# Designing a minibinder for PTS sugar transporter subunit IIA

The target is PTS sugar transporter subunit IIA from Lacticaseibacillus paracasei.

Target sequence: MVTMILISHGQMCEGLLDTLKMVGGDDFGIQTLPLLPGVTPENYRESLHQILLSVTKKDDEVLVLTDIAGGTPYQSALYLARDFKMKVIAGMNLPVVLTLALEQSCGASLSDLVKKAQNPETLGFKIETFETKRRDRHAKLSVNEN

Starting binder sequence: GKYTLKDVEDYYEFILSVLESVYKQISEDAANKLMDRLFKQIKKKFKDVLSEEEFEKIYKELEDFVKELFEKR

Co-folded model of the target and the binder:
Amino acid sequence: MVTMILISHGQMCEGLLDTLKMVGGDDFGIQTLPLLPGVTPENYRESLHQILLSVTKKDDEVLVLTDIAGGTPYQSALYLARDFKMKVIAGMNLPVVLTLALEQSCGASLSDLVKKAQNPETLGFKIETFETKRRDRHAKLSVNEN
Amino acid sequence: GKYTLKDVEDYYEFILSVLESVYKQISEDAANKLMDRLFKQIKKKFKDVLSEEEFEKIYKELEDFVKELFEKR
């Protein structure tokens, strides 16, 4: 089983999890650790280490997603990666987190999740054009109001 | 409380949009599970607006939508 952890400068990771609950219908067992003002790099890494110890009781694999490459969250995860079955992905956004959480919930392996993240389509960018495709099907609501 | 039929229609369109946004990147099994999770939310949120029969109709339309997405993928 793969456990997902979201980390970020500030509360971005907590906001992503909150949004994921709304659009994905579940929290998927995802852990978060924001880097808040005043937290030293050493204390941040120690907190991340405690989370990793709590989720890796057997041969558990971990996928860490972070906001950007570099900085304390990313560096802390890379430092700890040598002691855990873990991969680190920088540049997370909601479409990436949603896609990977959905696939993880269906039993995708760590290697499968990394491959999925490497697909540029997983980034989820969608640019609206003037003439967009419209759905021609719509559920008919039979509740009459009269 | 104060939900209308329009609110249900808007939430239904939201579910379709979420499924459409991710279906190319996930398995059909994952898409069906996402559909089930979002349907549970719509049913819980709008239980005072629609009957069980109307919710069953919505669920069937969502199932058909997922099938259509994956047939054309």

Nothing here is measured in a laboratory: every structure and every outcome is a computed prediction.

## The target's Leu98 patch and its surroundings

Trial 1. Binder Val22, in helix 1, rests against target Leu98 and Leu102. How does p.Val22Ile alter the way the binder recognises the target?

Result: predicted recognition improves, and this becomes the running best. Ile22 keeps Leu98 but leaves Leu102, while binder Gln41 reaches target Gly25. The extra carbon may fill this nonpolar patch more snugly.

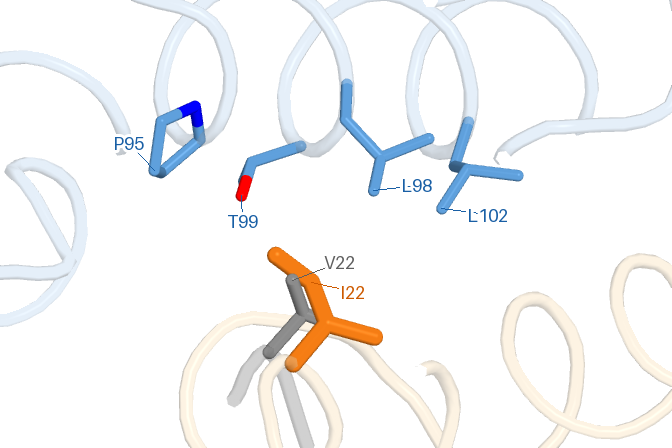
The p.Val22Ile substitution near target Leu98 and Leu102, with the old side chain gray, the new one orange and target residues blue. Only one of the repeated predictions is pictured each time, with dashes for its possible hydrogen bonds; the discussion ignores those that don't recur across predictions.

Trial 2. Binder Ser17 in helix 1 has no steady partner, and Asp29 in helix 2 grazes target Cys106. What happens to binding with p.Ser17Glu and p.Asp29Ser?

Result: it likely goes down, so both are dropped. Glu17 meets target Arg137, and Ser29 still grazes Cys106. Polar bonds appear elsewhere, but binder Ile26 loses target Glu103 and binder Gln41 loses Gly25. The blame cannot be assigned to either substitution.

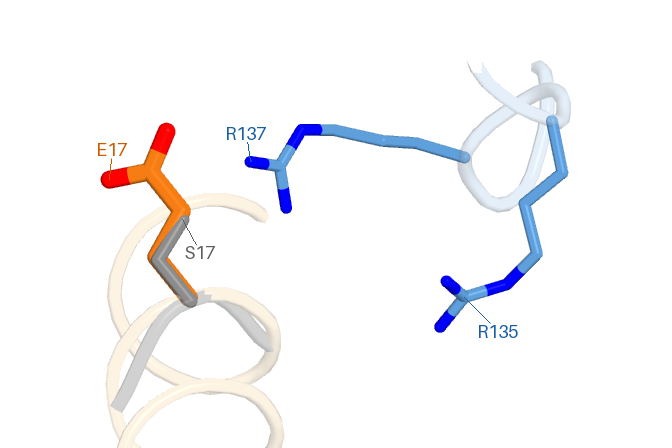
The p.Ser17Glu substitution with target Arg135 and Arg137.

Trial 3. In binder helix 2, Lys33 lies against target Cys106 and Gln41 against target Gly25. Is p.Lys33Leu with p.Gln41Asn an upgrade?

Result: yes, a predicted upgrade, and both carry forward. Leu33 keeps Cys106, while Asn41 only brushes Gly25. Binder Gln25 and Ser27 gain hydrogen bonds to the target's Thr122 backbone and Glu103, respectively. Leucine plausibly suits cysteine better than charged lysine does, though its effect is not isolated.

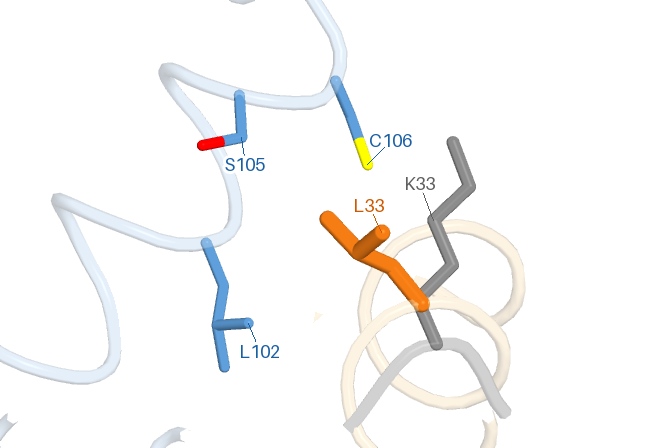
The p.Lys33Leu substitution with target Leu102, Ser105 and Cys106.

Trial 4. In binder helix 1, Glu9 now has no steady contact and Lys24 skims target Glu121. Hypothetically, would p.Glu9Trp with p.Lys24Glu make binding worse or better?

Result: neither, in the prediction, and the running best stands. Trp9 lies against target His138 and Leu141, and Glu24 forms a salt bridge with target Lys126. These peripheral contacts may be too exposed to matter.

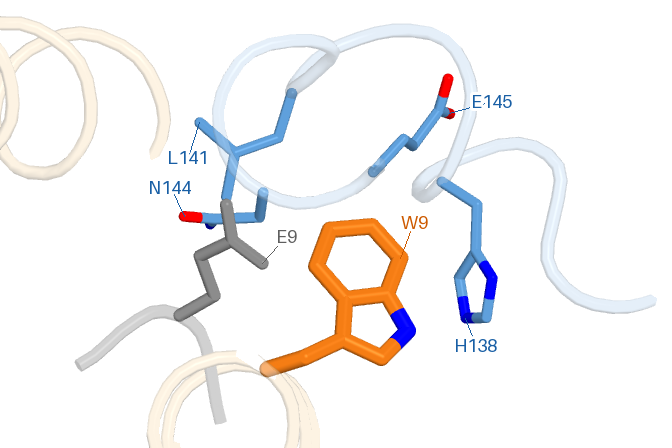
The p.Glu9Trp substitution with target His138 and Leu141.

## Around target Val23 and Thr99

Trial 5. Binder Phe14 and Val18 in helix 1 cover target Val23, while Leu34 in helix 2 meets target Gly24 and Leu102. How do p.Phe14Val, p.Val18Leu and p.Leu34Thr together alter recognition?

Result: predicted recognition worsens sharply, and none is kept. Leu18 holds Val23, but Val14 and Thr34 make only faint contacts, and binder Gln25 loses its hydrogen bonds to target Thr99 and Thr122. Shrinking two large hydrophobic side chains probably leaves the interface underfilled.

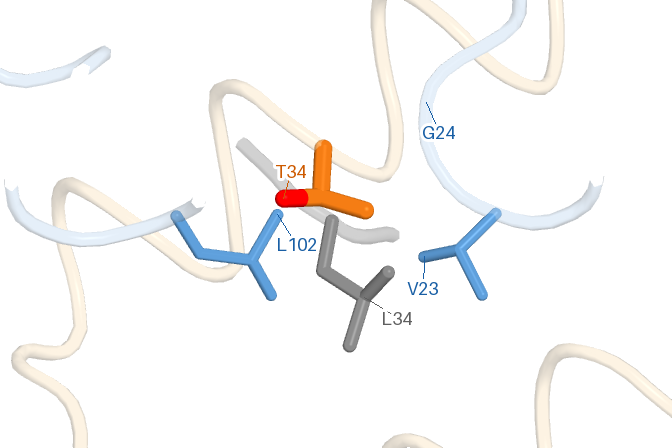
The p.Leu34Thr substitution with target Val23, Gly24 and Leu102.

Trial 6. Binder Gln25, at the end of helix 1, hydrogen-bonds to target Thr99 and the Thr122 backbone, and its own backbone bonds to target Lys116. What happens to binding in the p.Gln25Tyr variant?

Result: it likely goes down steeply, and the variant is discarded. Tyr25 keeps the Lys116 bond and lies against target Glu121 and Thr122, but the other hydrogen bonds vanish. A bulky, rigid ring seems ill suited to this polar niche.

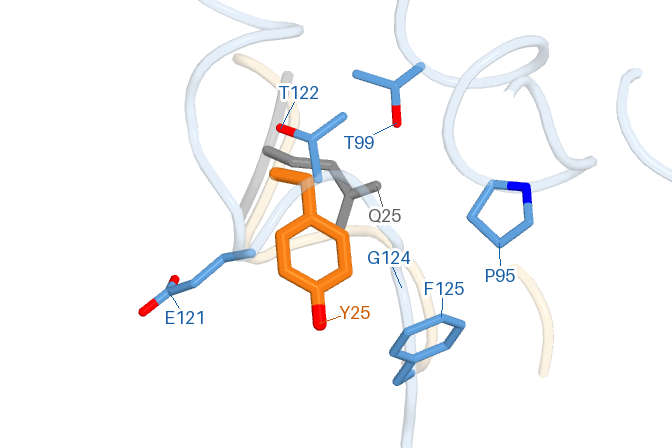
The p.Gln25Tyr substitution with target Thr99, Glu121 and Thr122.

Trial 7. Binder Asn41 only brushes target Gly25. Is p.Asn41Ala an upgrade?

Result: no, more of a predicted sidegrade, so Asn41 stays. Ala41 has no steady contact, suggesting that the amide contributes little here.

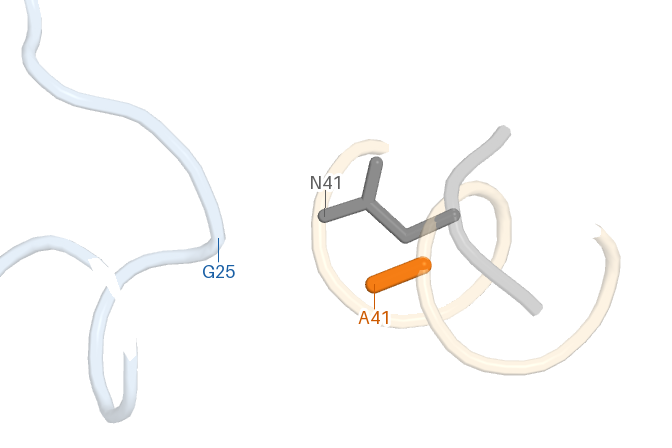
The p.Asn41Ala substitution with target Gly25.

Trial 8. Binder Ile22 sits on target Leu98, binder Gln25 bonds to target Thr99, and binder Leu34 meets target Gly24 and Leu102. Hypothetically, would p.Ile22Leu, p.Gln25Ser and p.Leu34Lys make binding worse or better?

Result: far worse, by prediction, and the set is dropped. The binder cannot be placed reliably, so there are no contacts to read. Lysine's charge beside nonpolar Leu102 is one possible, untested cause.

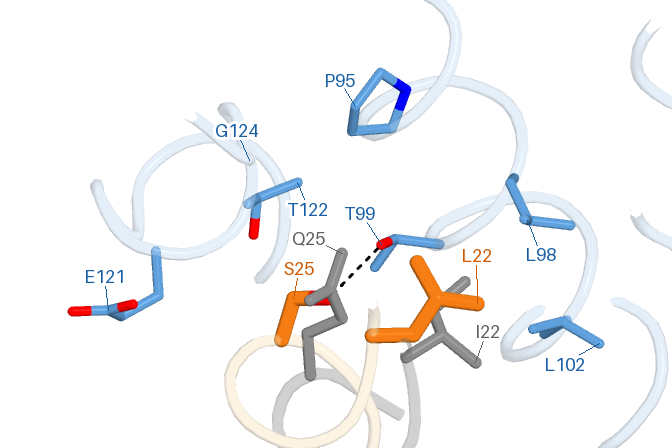
The p.Gln25Ser and p.Ile22Leu substitutions with target Leu98, Thr99 and Thr122.

Trial 9. Binder Leu38, in helix 2, lightly touches the target from Met22 to Gly25. How does p.Leu38Tyr alter recognition?

Result: predicted recognition worsens, so Leu38 stays. Tyr38 hydrogen-bonds to the target Val23 backbone, but binder Gln25 loses its bonds to target Thr99 and Thr122. The larger ring may nudge the binder out of position.

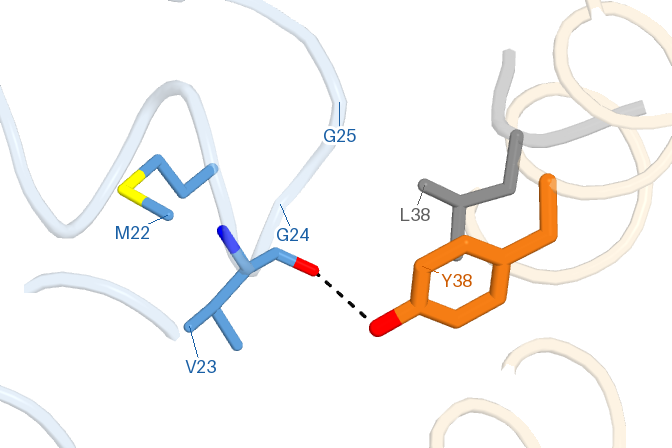
The p.Leu38Tyr substitution with target Met22, Val23, Gly24 and Gly25.

## The polar rim near target Glu121

Trial 10. Binder Lys24 skims target Glu121. What happens to binding with p.Lys24Glu alone?

Result: it likely stays put, and the substitution is not kept. Glu24 again pairs with target Lys126. An exposed salt bridge competes with water, which may explain why it adds so little.

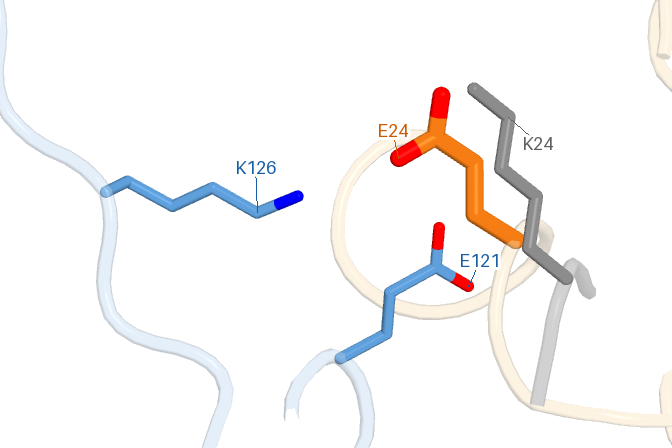
The p.Lys24Glu substitution with target Glu121 and Lys126.

Trial 11. Binder Gln25 bonds to target Thr99, binder Arg37 in helix 2 forms a salt bridge with target Asp26 and touches Phe28, and binder Leu38 grazes target Val23. Is combining p.Gln25Arg, p.Arg37Ile and p.Leu38Ala an upgrade?

Result: no, a large predicted downgrade, and all are dropped. Arg25 bonds to the target Glu121 backbone but loses Thr99. Ile37 meets target Gly24 and Phe28 without the salt bridge, and Ala38 hardly reaches Val23. Bulk at position 25 is again a suspect, though not isolated.

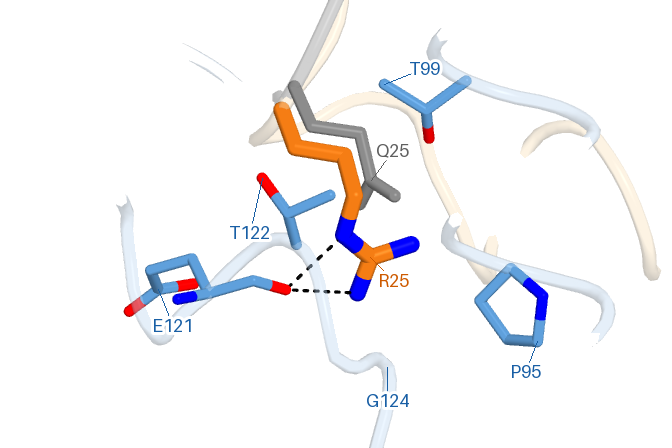
The p.Gln25Arg substitution with target Thr99, Glu121 and Thr122.

Trial 12. Binder Glu9 has no steady partner. Hypothetically, would p.Glu9Ser make binding worse or better?

Result: neither, as modelled, so Glu9 stays. Ser9 merely grazes target Leu141. This position probably lies too far out for its side chain to count for much.

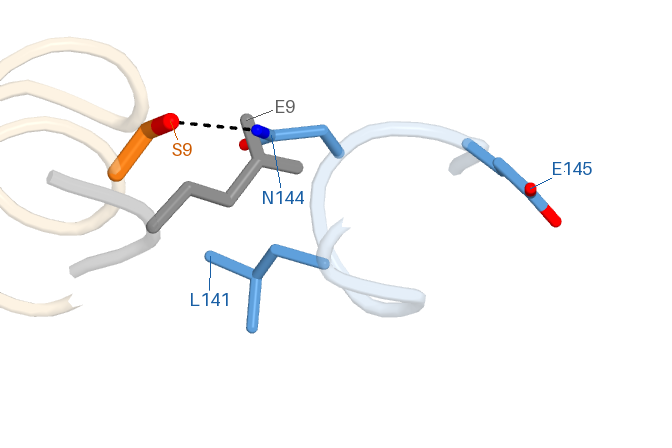
The p.Glu9Ser substitution with target Leu141, Asn144 and Glu145.

Trial 13. Binder Lys24 skims target Glu121, and binder Ile26, in the loop after helix 1, rests on target Thr99 and Leu102. How do p.Lys24Arg and p.Ile26Val alter recognition?

Result: predicted recognition is essentially unchanged, and neither is kept. Arg24 forms a salt bridge with Glu121, and Val26 retains only Thr99. Binder Gln25 loses its bonds to target Thr99 and Thr122, so either gains offset losses or those bonds are not indispensable.

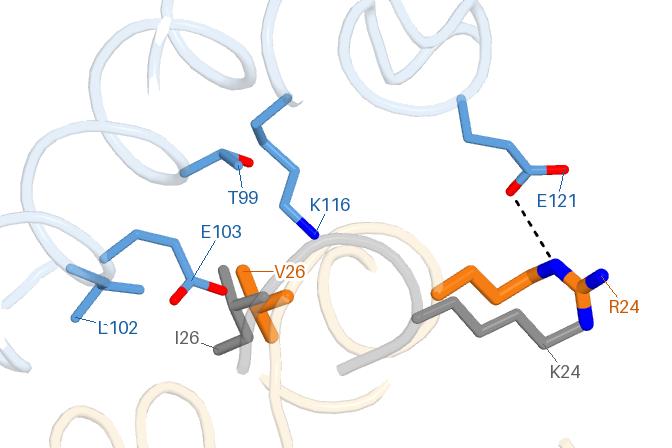
The p.Ile26Val and p.Lys24Arg substitutions with target Thr99, Leu102 and Glu121.

Trial 14. Binder Glu9 is unpartnered, binder Gln25 bonds to target Thr99 and Thr122, and binder Arg37 pairs with target Asp26. What happens to binding with p.Glu9Lys, p.Gln25Ser and p.Arg37Met?

Result: it likely goes up, and all three join the running best. Lys9 stays unpartnered, Ser25 keeps the bonds to target Thr99 and Lys116, and Met37 lies on target Phe28. Binder Tyr11, Phe14 and Ile15 gain contacts at target Met22 and Val23. Smaller serine may let helix 1 settle closer, though the credit cannot be divided. Its presence here suggests that serine alone does not explain trial 8.

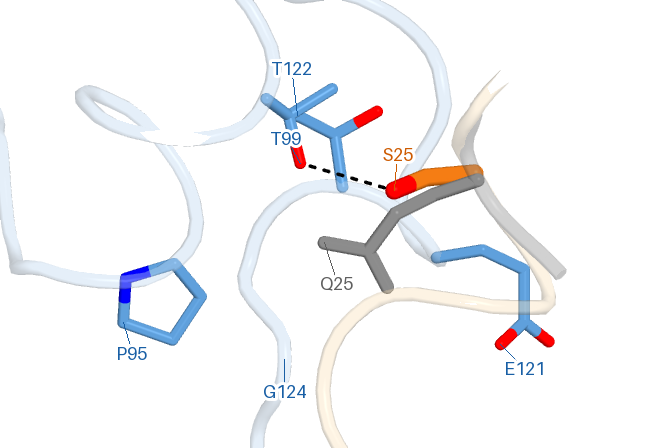
The p.Gln25Ser substitution with target Thr99, Glu121 and Thr122.

## Helix contacts from target Cys106 to Val23

Trial 15. Binder Asp29, early in helix 2, now sits against target Cys106. Is p.Asp29Tyr an upgrade?

Result: no, a large predicted downgrade, so Asp29 stays. Tyr29 only grazes Cys106, and binder Leu33 loses target Leu102. Aspartate often stabilises the start of a helix, a role tyrosine would fill poorly, but the contacts do not explain so large a drop.

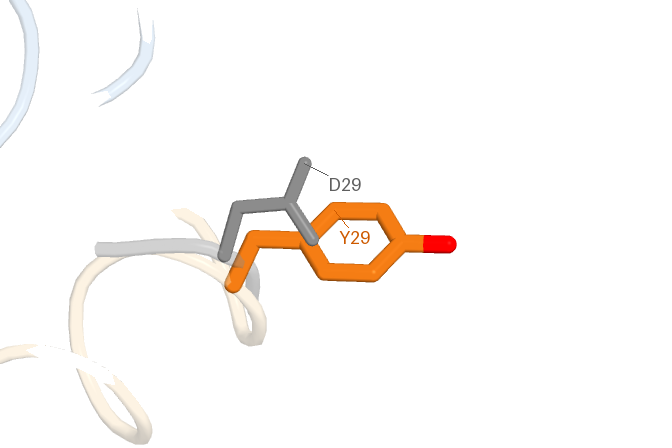
The p.Asp29Tyr substitution, with the old binder laid onto the new pose and no target residue near enough to draw.

Trial 16. Binder Leu38 now rests on target Val23. Hypothetically, would p.Leu38Ile make binding worse or better?

Result: better, by prediction, and Ile38 carries forward. It touches Val23 more lightly than leucine does, so the contacts do not explain the gain. Its branching may fit better between the binder's own helices.

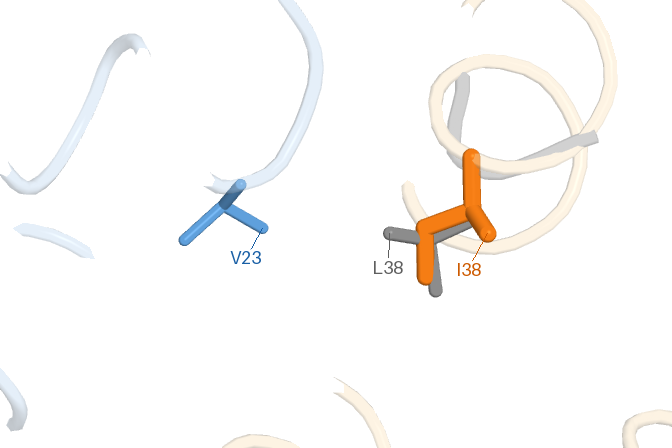
The p.Leu38Ile substitution with target Val23.

Trial 17. Binder Val18 lies against target Val23. How does p.Val18Ile alter recognition?

Result: predicted recognition is about the same, so Val18 stays. Ile18 keeps Val23 and also reaches target Leu98. The site seems to have room for another carbon without needing it.

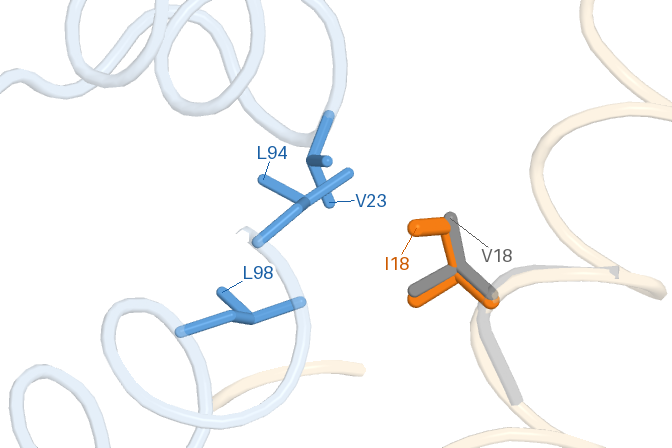
The p.Val18Ile substitution with target Val23, Leu94 and Leu98.

Trial 18. Binder Ile22 now contacts target Pro95 and Leu98, and binder Asn41 contacts target Gly24. What happens to binding with p.Ile22Met and p.Asn41Lys?

Result: it likely falls a long way, and both are dropped. Met22 trades Pro95 for target Thr99, and Lys41 bonds to the backbone of target Lys21 and Met22. Binder Tyr11, Phe14 and Ile15 lose contacts at target Met22 and Val23. Either longer side chain could be shifting the binder off that patch.

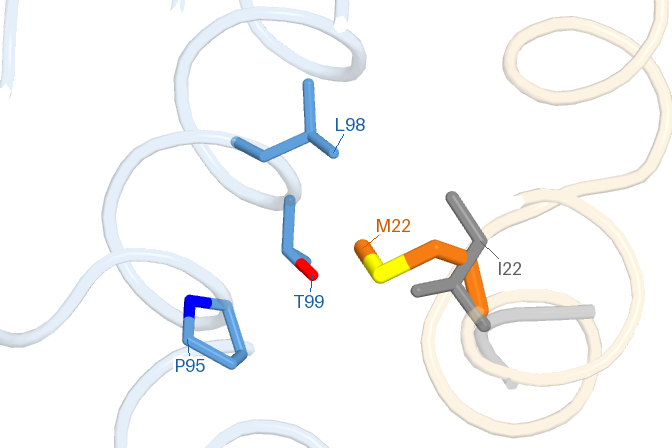
The p.Ile22Met substitution with target Pro95, Leu98 and Thr99, with the old binder laid onto the new pose.

## What the target wants

The best design comes from trial 16 and carries p.Glu9Lys, p.Val22Ile, p.Gln25Ser, p.Lys33Leu, p.Arg37Met, p.Leu38Ile and p.Gln41Asn. It is predicted to bind far better than the starting design, with a confidently modelled interface.

Final binder sequence: GKYTLKDVKDYYEFILSVLESIYKSISEDAANLLMDMIFKNIKKKFKDVLSEEEFEKIYKELEDFVKELFEKR

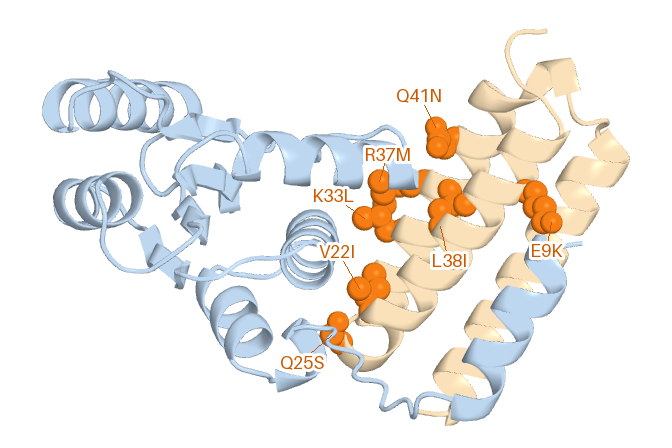
The whole final complex, with the target pale blue, the binder pale orange and side chains that differ from the start as orange spheres.

The predictions favor a hydrophobic centre. Binder Tyr11, Phe14, Ile15 and Val18 cover target Val23, and binder Ile22 meets target Pro95 and Leu98. Binder Leu33 and Leu34 cover target Leu102, and binder Met37 reaches target Phe28. Isoleucine is preferred at binder positions 22 and 38, each supported by a lone substitution.

At the polar edge, the favored design has a modest hydrogen-bonding side chain at binder position 25, facing target Thr99, and keeps binder Ser27 bonded to target Glu103. Binder positions 9 and 24 appear tolerant, and extra contacts there bring no clear predicted benefit.

The predictions argue against tyrosine at binder positions 25, 29 and 38. More tentatively, since these come from combined substitutions, they disfavor shrinking binder Phe14, making position 34 polar, and placing long side chains at positions 22, 25 and 41.